# Mutations in a minibinder directed at UreE

The starting design was a 65-residue minibinder modelled against the UreE urease accessory N-terminal domain-containing protein of Acidiplasma cupricumulans. All structures and binding outcomes described here were computed, and none was measured in an assay.

Target sequence: MIKFDKKVNNNEKIKNIRDVKVNRQDTMRGRIRLEDVDNEEIIIDLPRGQIINNGDIFGPTSNGTFYRINIMPEPVIKVTIETNGTEKDYENFLTLGYNLGNHHMEVLIEGRYAYVTTGIGVKNVNDILKKIPVPIVTQLENRVISTIATGYHAGEDKE

Starting binder sequence: SIIEEIEKAAEYLRQEGPEKFSDEEMMELESMLVDAMQKVNEGDDEEAREIVDEAIEILNRLMNQ

Co-folded model of the target and the binder:
Amino acid sequence: MIKFDKKVNNNEKIKNIRDVKVNRQDTMRGRIRLEDVDNEEIIIDLPRGQIINNGDIFGPTSNGTFYRINIMPEPVIKVTIETNGTEKDYENFLTLGYNLGNHHMEVLIEGRYAYVTTGIGVKNVNDILKKIPVPIVTQLENRVISTIATGYHAGEDKE
Amino acid sequence: SIIEEIEKAAEYLRQEGPEKFSDEEMMELESMLVDAMQKVNEGDDEEAREIVDEAIEILNRLMNQ
């Protein structure tokens, strides 16, 4: 059993790198179990407050292998506001963000978009979105989600 | 690819569905498309294909009532 507790910081000439597919849920606590090519158990267990991001590199094992995290994509609802170029647009985006947080939605925010995960069921996501009093535009998308801005997860942190 | 087919079907459903399908039908079809997408992500392409084909069959049946 080999444990890694920090990311590889220097990406000089890494020759022996293996991509490892992981579920986003496995990355949320900064801890992942992997199997080495020699059937040795590998544990990534980062210090409190650090998360595993897509593309993070760990290693090497005793045989010189490095592991690159490849977070599997997942179905998400890509959400934004239909804008008209007035100050109402700002109010609408703030209202969207407030409501997503108030309903404890798991979201990735990038630019004008909130990518809402569908772990609670796509029907439940859509039911919540319908109730938000702003001109929402949505699209189903298959996307890697590596960082989550969520309403509440304080009880899951290590102390 | 299967993902592109799923995304196109979801877009069709969003654009045309409100005029043509009940809310219940819309939710069921979208859930099937999400399930298929998850199967592709898990490497279960054969099962994903079966779900997509079933969703398309349902869409065609509803369109032809």
């Amino acid at each position: 059993m080999i444990k890694f507790d920090k990311k590889v910081n220097n990406n000089e000439k890494i020759k022996n790198i293996r991509d490892v597919k992981v579920n986003r849920q496995d990355t949320m606590r900064g801890r992942i179990r992997l199997e080495d090519v020699d059937n040795e158990e590998i544990i990534i267990d980062l210090p409190r407050g650090q998360i595993i991001n897509n593309g993070d590199i760990f290693g090497p094992t005793s045989n010189g292998t490095f592991y690159r995290i490849n977070i599997m994509p997942e179905p998400v609802i890509k959400v934004t506001i239909e804008t008209n170029g007035t100050e109402k647009d700002y109010e609408n985006f703030l209202t969207l963000g407030y409501n997503l947080g108030n309903h404890h939605m798991e979201v990735l925010i990038e630019g004008r978009y909130a990518y809402v995960t569908t772990g609670i069921g796509v029907k439940n996501v859509n039911d919540i979105l319908k109730k938000i009093p702003v001109p929402i535009v949505t699209q189903l998308e298959n996307r890697v989600i590596s960082t989550i801005a969520t309403g509440y997860h304080a009880g899951e942190d290590k102390e | 690819s299967i993902i592109e087919e799923i995304e196109k079907a979801a877009e069709y459903l969003r654009q045309e569905g409100p005029e043509k399908f009940s809310d219940e039908e819309m939710m069921e079809l979208e859930s099937m498309l999400v399930d298929a997408m998850q199967k592709v992500n898990e490497g279960d392409d054969e099962e994903a294909r079966e779900i997509v084909d079933e969703a398309i069959e349902i869409l065609n049946r509803l369109m032809n009532q």

The binder lay against the target with two helices. From helix 1, Ile3, Ala10 and Arg14 met the target strand running from Thr138 to Asn142. On helix 2, Met27 and Glu30 faced a target helix bearing Val122, Lys123 and Asn126, while Val34, Met37, Gln38 and Asn41 continued across target Pro73, Pro75 and the same strand. Each mutant was made from, and compared with, the best design so far, called the reference.

## 1. Mutant I6M, E7K, M37Y

The sequence containing I6M, E7K and M37Y was predicted to bind far more loosely than the reference, with no reliable docking position. Binder Ile6 and Glu7 had only grazed the target strand, whereas Met37 had rested on target Pro75, Leu140, Glu141 and Asn142. A rigid tyrosine ring may have fitted poorly where methionine could bend, but the three mutations were not separated.

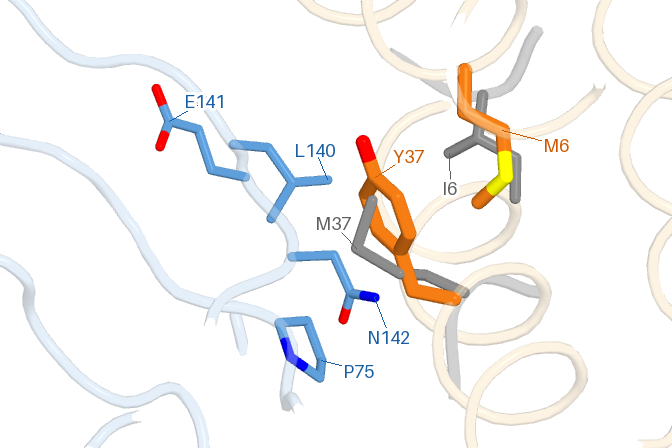
M37Y and I6M near target Pro75, Leu140, Glu141 and Asn142, with old side chains in gray, new ones in orange and target residues in blue. Only one of the repeated predictions is pictured each time, with dashes for its possible hydrogen bonds; a bond that most other predictions lack is treated as absent in the text.

## 2. Mutant V34D

With the reference as the baseline, V34D greatly lowered predicted affinity. Binder Val34, on helix 2, had sat against a nonpolar patch formed by target Pro75, Val122 and Leu140, and the mutant could not be placed with confidence. Burying a carboxylate there would strip it of water without supplying a polar partner, which probably explained the loss.

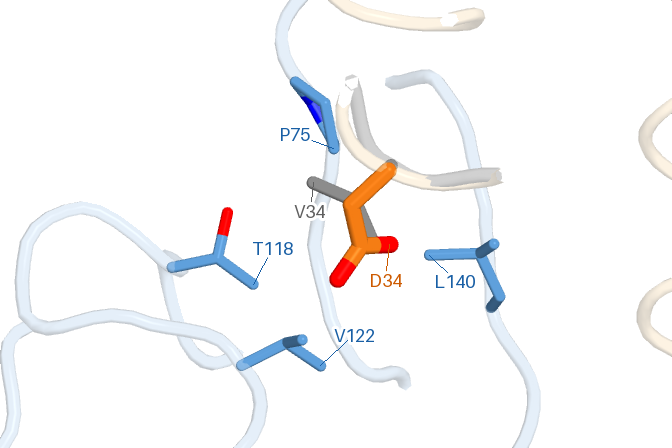
V34D, overlaid on the reference pose, with target Pro75, Thr118, Val122 and Leu140.

## 3. Mutant E7K, V34N

The E7K, V34N mutant was classed as strongly affinity-lowering in the predictions, and its placement was uncertain. Asparagine is uncharged, but its amide still needs hydrogen bonds that the nonpolar patch could hardly provide. Together with V34D, this suggested that binder position 34 disfavored polarity, although the charge reversal at position 7 may have contributed.

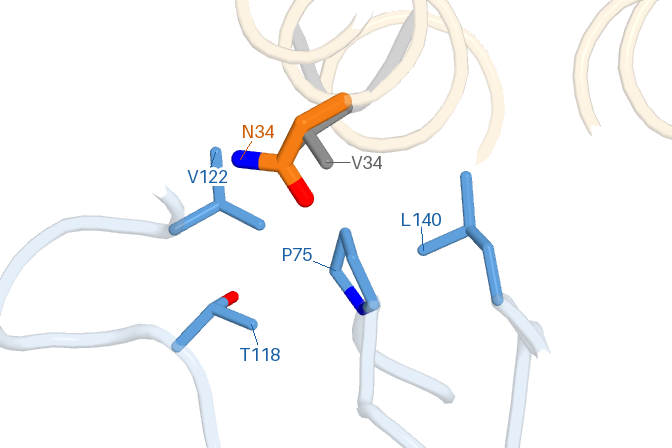
V34N, overlaid on the reference pose, with target Pro75, Thr118, Val122 and Leu140.

## 4. Mutant M37A

M37A, when placed in the reference, shifted predicted binding very unfavorably and left no dependable model of the complex. Alanine is too short to bridge target Pro75 and the Leu140–Asn142 stretch as binder Met37 had. Since tyrosine had also accompanied a large loss, the site appeared to need a side chain of suitable length and shape, and not simply bulk.

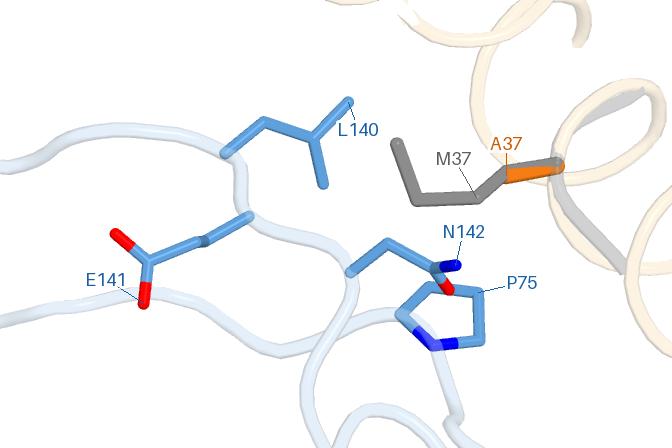
M37A, overlaid on the reference pose, with target Pro75, Leu140, Glu141 and Asn142.

## 5. Mutant S31Q

The S31Q mutant was compared with the reference, and its predicted binding was judged better. Binder Ser31, on helix 2, had scarcely reached target Val122. Gln31 packed against that residue and hydrogen-bonded to its backbone, so the gain probably came from a longer, neutral side chain that could do both. S31Q was carried forward.

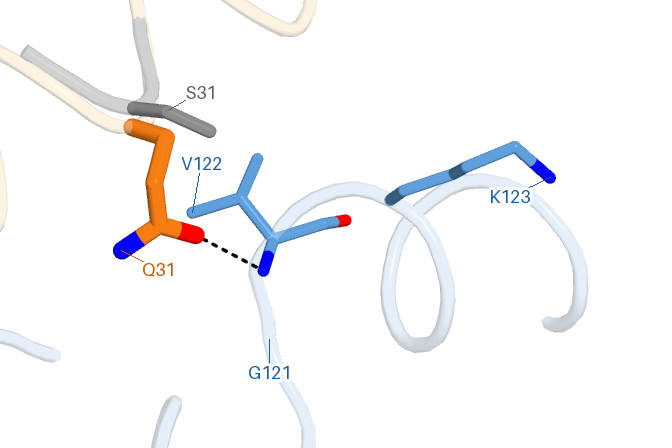
S31Q beside target Gly121, Val122 and Lys123.

## 6. Mutant E7L, Q38R

Predicted engagement of the target by the E7L, Q38R mutant intensified. Binder Leu7 packed against target Glu141, which Glu7 had only brushed, and the change removed a negative charge near that acidic residue. Arg38 kept the contact of Gln38 with target Pro75 and added hydrogen bonds to Thr118, including its backbone, consistent with arginine's long reach and multiple donors. Either mutation could have supplied the gain, and both entered the reference.

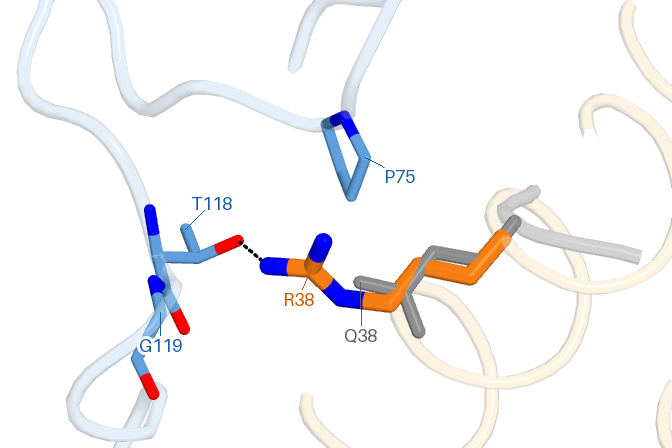
Q38R with target Pro75, Thr118 and Gly119.

## 7. Mutant E19K

The sequence containing E19K was predicted to bind about as tightly as the reference. Neither glutamate nor lysine at this helix 1 position made a lasting contact with the target, which probably explained why charge reversal mattered little. The mutation was not kept.

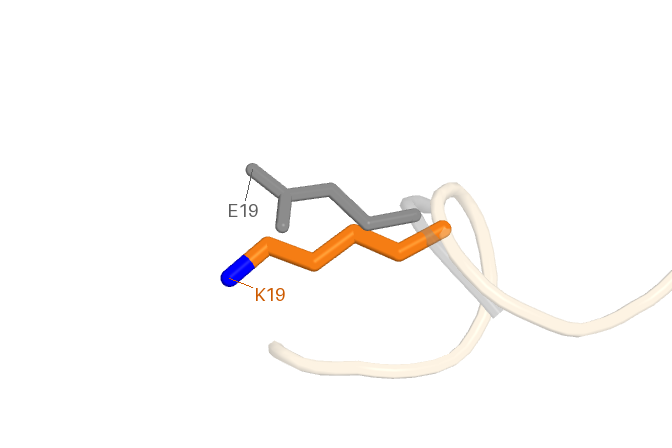
E19K, with no target residue close enough to be drawn.

## 8. Mutant E11Q, E30Y

Relative to the reference, E11Q with E30Y sharply lowered predicted affinity, and no convincing binding arrangement emerged. Binder Glu11 had only skimmed target Gln139, but Glu30 had packed on Val122 and hydrogen-bonded to Asn126. Replacing that flexible acceptor with a bulky ring was the likelier cause, although neither mutation was tested alone.

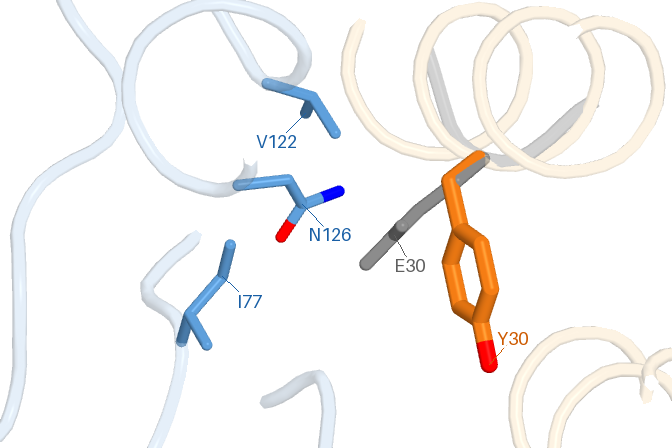
E30Y, overlaid on the reference pose, with target Ile77, Val122 and Asn126.

## 9. Mutant F21L, M27D, E28D

The F21L, M27D, E28D mutant was predicted to be affinity-enhancing. Binder Asp27 preserved the packing of Met27 on target Lys123 and added a hydrogen bond to Asn126, though it also approached the like-charged Asp127. The new bond and the nearby lysine may have outweighed that repulsion. Position 21, in a loop, and position 28, on helix 2, had no stable target contact before or after, but indirect effects could not be excluded. All three mutations were carried forward.

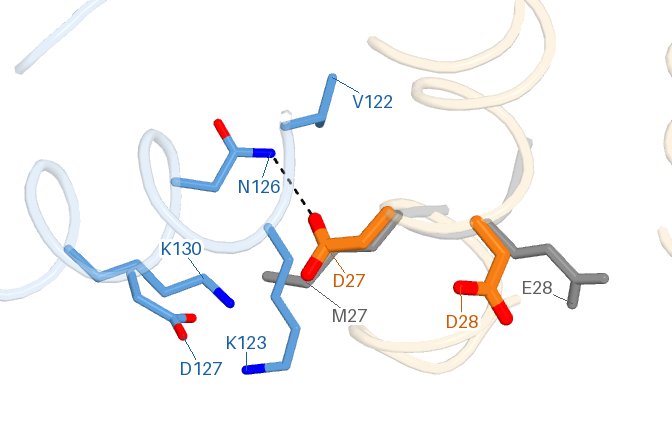
M27D and E28D near target Val122, Lys123, Asn126, Asp127 and Lys130.

## 10. Mutant E30V, M37R, N41V

Introducing E30V, M37R and N41V into the reference shifted predicted binding very unfavorably, and the mutant lacked a well-defined position on the target. Valine side chains could not reproduce the hydrogen bonds from binder Glu30 to target Asn126, or from binder Asn41 to target Asn142 and the Pro73 backbone. Arg37 also brought a charge to a site that methionine had filled by packing. Any of these could have contributed.

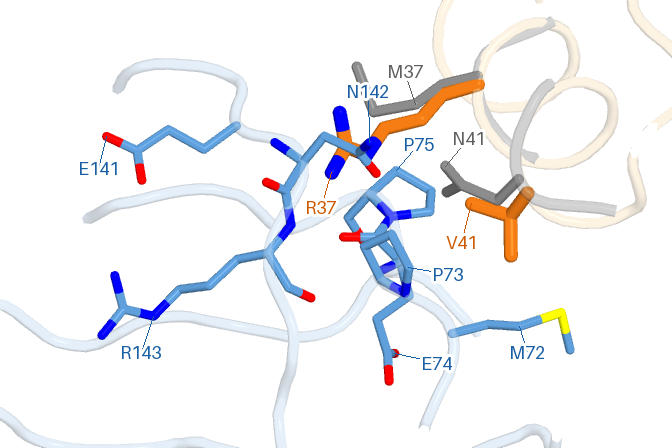
M37R and N41V, overlaid on the reference pose, with target Met72–Pro75 and Glu141–Arg143.

## 11. Mutant R14L

Set against the reference, the R14L mutant was judged equivalent in predicted binding. Binder Arg14 had hydrogen-bonded to the backbone of target Thr138, whereas Leu14 lightly touched Thr138, Gln139 and Leu140. The bond therefore seemed dispensable, perhaps because water competed for it at the edge of the interface. The reference retained arginine.

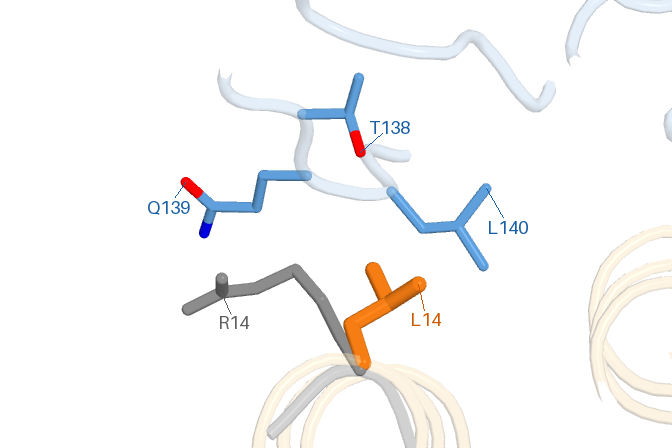
R14L beside target Thr138, Gln139 and Leu140.

## 12. Mutant I6D, E30Y, N41D

Predicted engagement of the target by the I6D, E30Y, N41D mutant waned greatly, and its docking was unreliable. Binder Asp6 put a charge where isoleucine had grazed target Leu140, and Tyr30 again displaced the partner of target Asn126. Asp41 resembled asparagine in shape but lacked the amide that could donate a hydrogen bond to the backbone of target Pro73. Their individual effects remained unresolved.

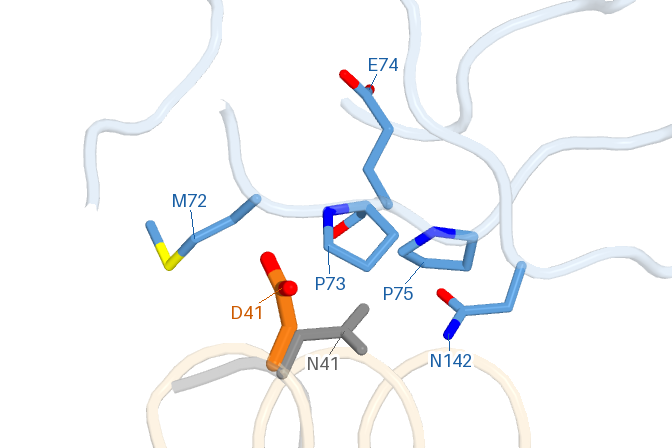
N41D, overlaid on the reference pose, with target Met72, Pro73, Glu74, Pro75 and Asn142.

## 13. Mutant D27E, E30Y, N41Y

The sequence containing D27E, E30Y and N41Y was predicted to bind much more loosely, with no trustworthy placement. Binder Asp27 and Glu30 had both hydrogen-bonded to target Asn126, so both of its partners were altered just as a large ring replaced Asn41 beside target Pro73. Every mutant containing E30Y had fared poorly, which implicated that mutation without isolating it.

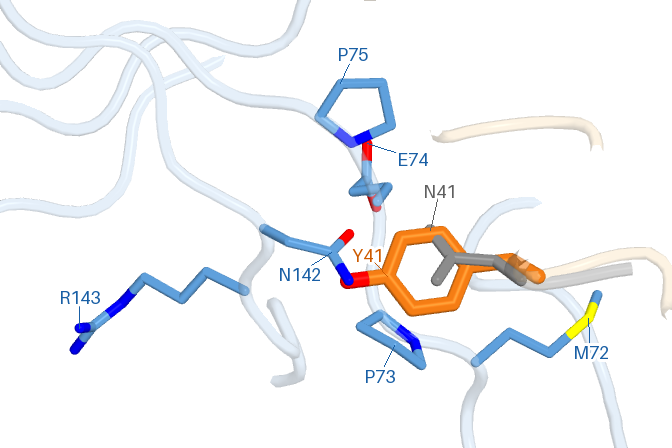
N41Y, overlaid on the reference pose, with target Met72–Pro75, Asn142 and Arg143.

## 14. Mutant L33F

L33F kept predicted affinity near the reference baseline and was not adopted. Like leucine, phenylalanine at this helix 2 position made only marginal contact with target Leu140, so the larger ring apparently found little extra surface to cover. Elsewhere, binder Val34 gained packing on target Thr118, while binder Met37 lost contact with target Glu141.

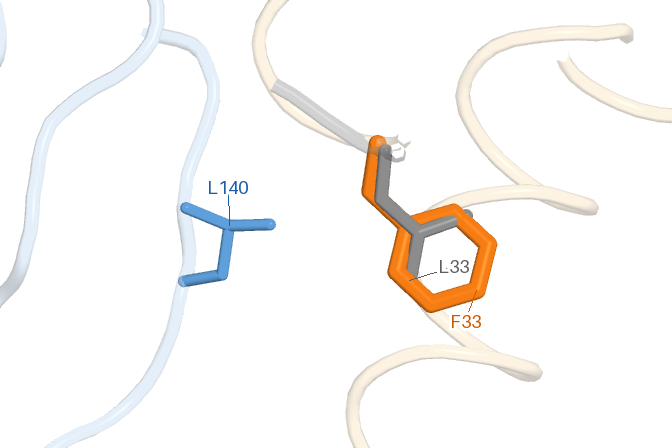
L33F beside target Leu140.

## 15. Mutant A10G

The A10G mutant was predicted to be affinity-preserving. Removing the methyl group of binder Ala10 ended its contact with target Leu140, and binder Leu7 and Val34 also lost their packing on that residue. New packing of binder Arg14 on target Thr138, and of Val34 on target Thr118, may have compensated. Alanine stayed in the reference.

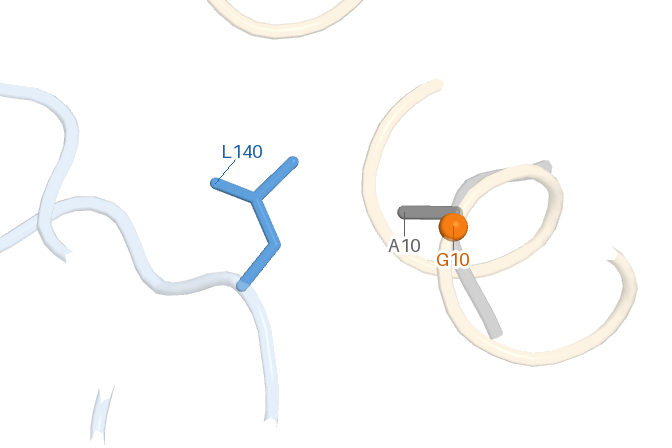
A10G beside target Leu140.

## 16. Mutant N41Y

N41Y, placed alone in the reference, shifted predicted binding unfavorably. Binder Tyr41 packed on target Pro73, Glu74 and Asn142 and still hydrogen-bonded to Asn142, but the bond to the Pro73 backbone disappeared. The broader packing apparently did not make up for that bond. Binder Met37 also lost contact with target Glu141, although the same loss had been tolerated with L33F. The decline was smaller than for mutant 13, suggesting that D27E or E30Y had added to the damage there.

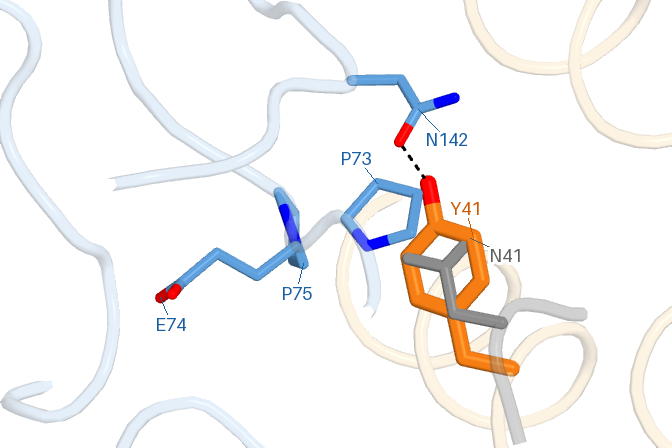
N41Y with target Pro73, Glu74, Pro75 and Asn142.

## 17. Mutant I3T, L33Q, E42P

The I3T, L33Q, E42P mutant was judged comparable to the reference in predicted binding. Binder Thr3 packed on target Asn142 as isoleucine had, Gln33 remained barely in contact with target Leu140, and Pro42 brushed target Met72, which Glu42 had not steadily reached. Binder Val34 traded target Leu140 for Thr118, and Met37 lost its contact with target Glu141. The contacts did not reveal why a helix-disrupting proline was tolerated. None of the mutations was kept.

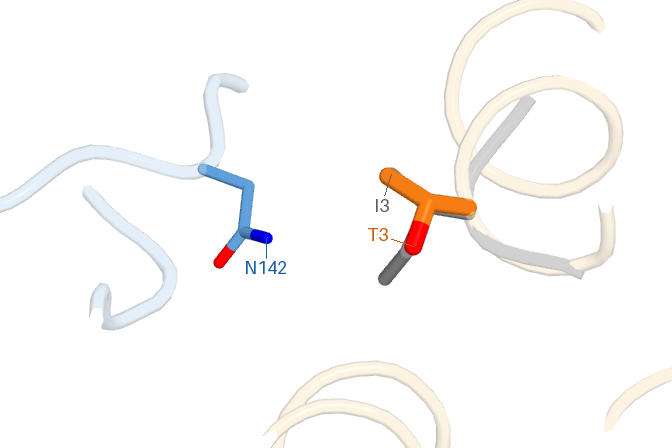
I3T beside target Asn142.

## 18. Mutant I6V

Predicted engagement of the target by the I6V mutant persisted essentially unchanged. Both branched, nonpolar side chains only grazed target Leu140, so removing one carbon from this helix 1 position probably cost little. The reference kept isoleucine.

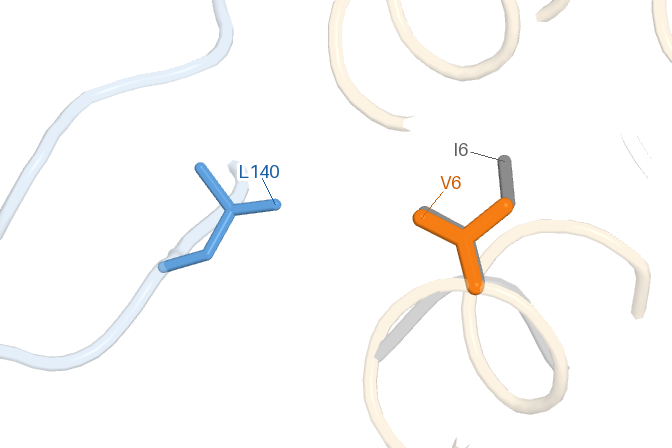
I6V beside target Leu140.

## 19. Mutant E30R, Q31D

The sequence containing E30R and Q31D was predicted to bind far more loosely and could not be confidently positioned. Arginine reversed the charge of binder Glu30, the partner of target Asn126. Aspartate at position 31 was shorter than glutamine and lacked its donor group, so it was unlikely to preserve the same contacts with target Val122. Either change could have been responsible, and neither was retained.

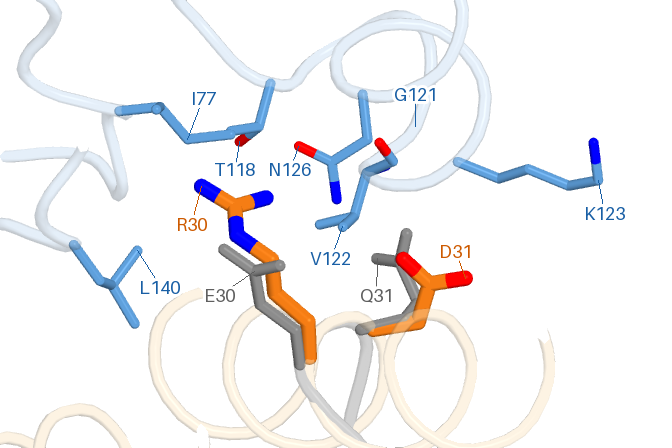
E30R and Q31D, overlaid on the reference pose, with target residues including Gly121, Val122, Lys123 and Asn126.

## Final design and the preferences of the target

The best design was mutant 9, which combined E7L, F21L, M27D, E28D, S31Q and Q38R. It was predicted to bind far better than the starting design, with a confidently modelled interface. In that model, binder Leu7 rested on target Leu140, and binder Asp23 formed a salt bridge with target Lys130.

Final binder sequence: SIIEEILKAAEYLRQEGPEKLSDEEMDDLEQMLVDAMRKVNEGDDEEAREIVDEAIEILNRLMNQ

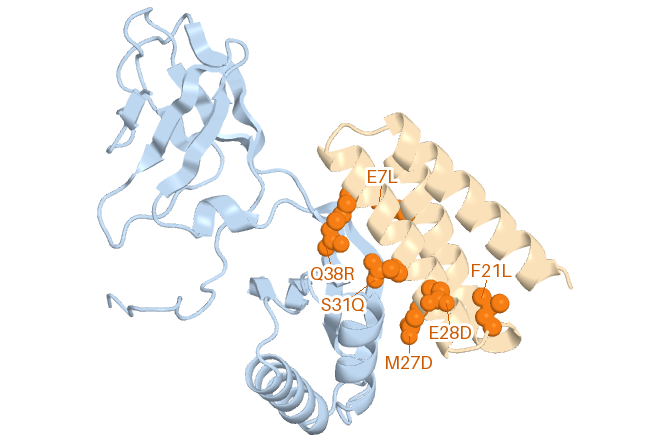
The final complex, with the target in pale blue, the binder in pale orange and side chains that differ from the start as orange spheres.

The predictions favored an interface carried by binder helix 2. At its center they favored a small nonpolar side chain at position 34, against target Pro75, Val122 and Leu140, and a long, flexible nonpolar one at position 37, reaching from Pro75 to the target strand. Around this center they favored well-placed hydrogen bonds, from binder Gln31 to the backbone of target Val122 and from binder Asn41 to target Asn142 and the Pro73 backbone. Binder Asp27 and Glu30 facing target Asn126, Arg38 reaching target Thr118, and Leu7 along the strand were also favored, although the evidence came only from combined mutations.

Binder positions 3, 6, 10, 14, 19, 33 and 42 tolerated at least one substitution without a predicted gain. The changes the predictions most clearly argued against were a buried aspartate at position 34, truncation of Met37 and a bulky ring in place of Asn41. With less certainty, they also disfavored a neutral polar residue at position 34, tyrosine or arginine at position 37, and replacement of Glu30.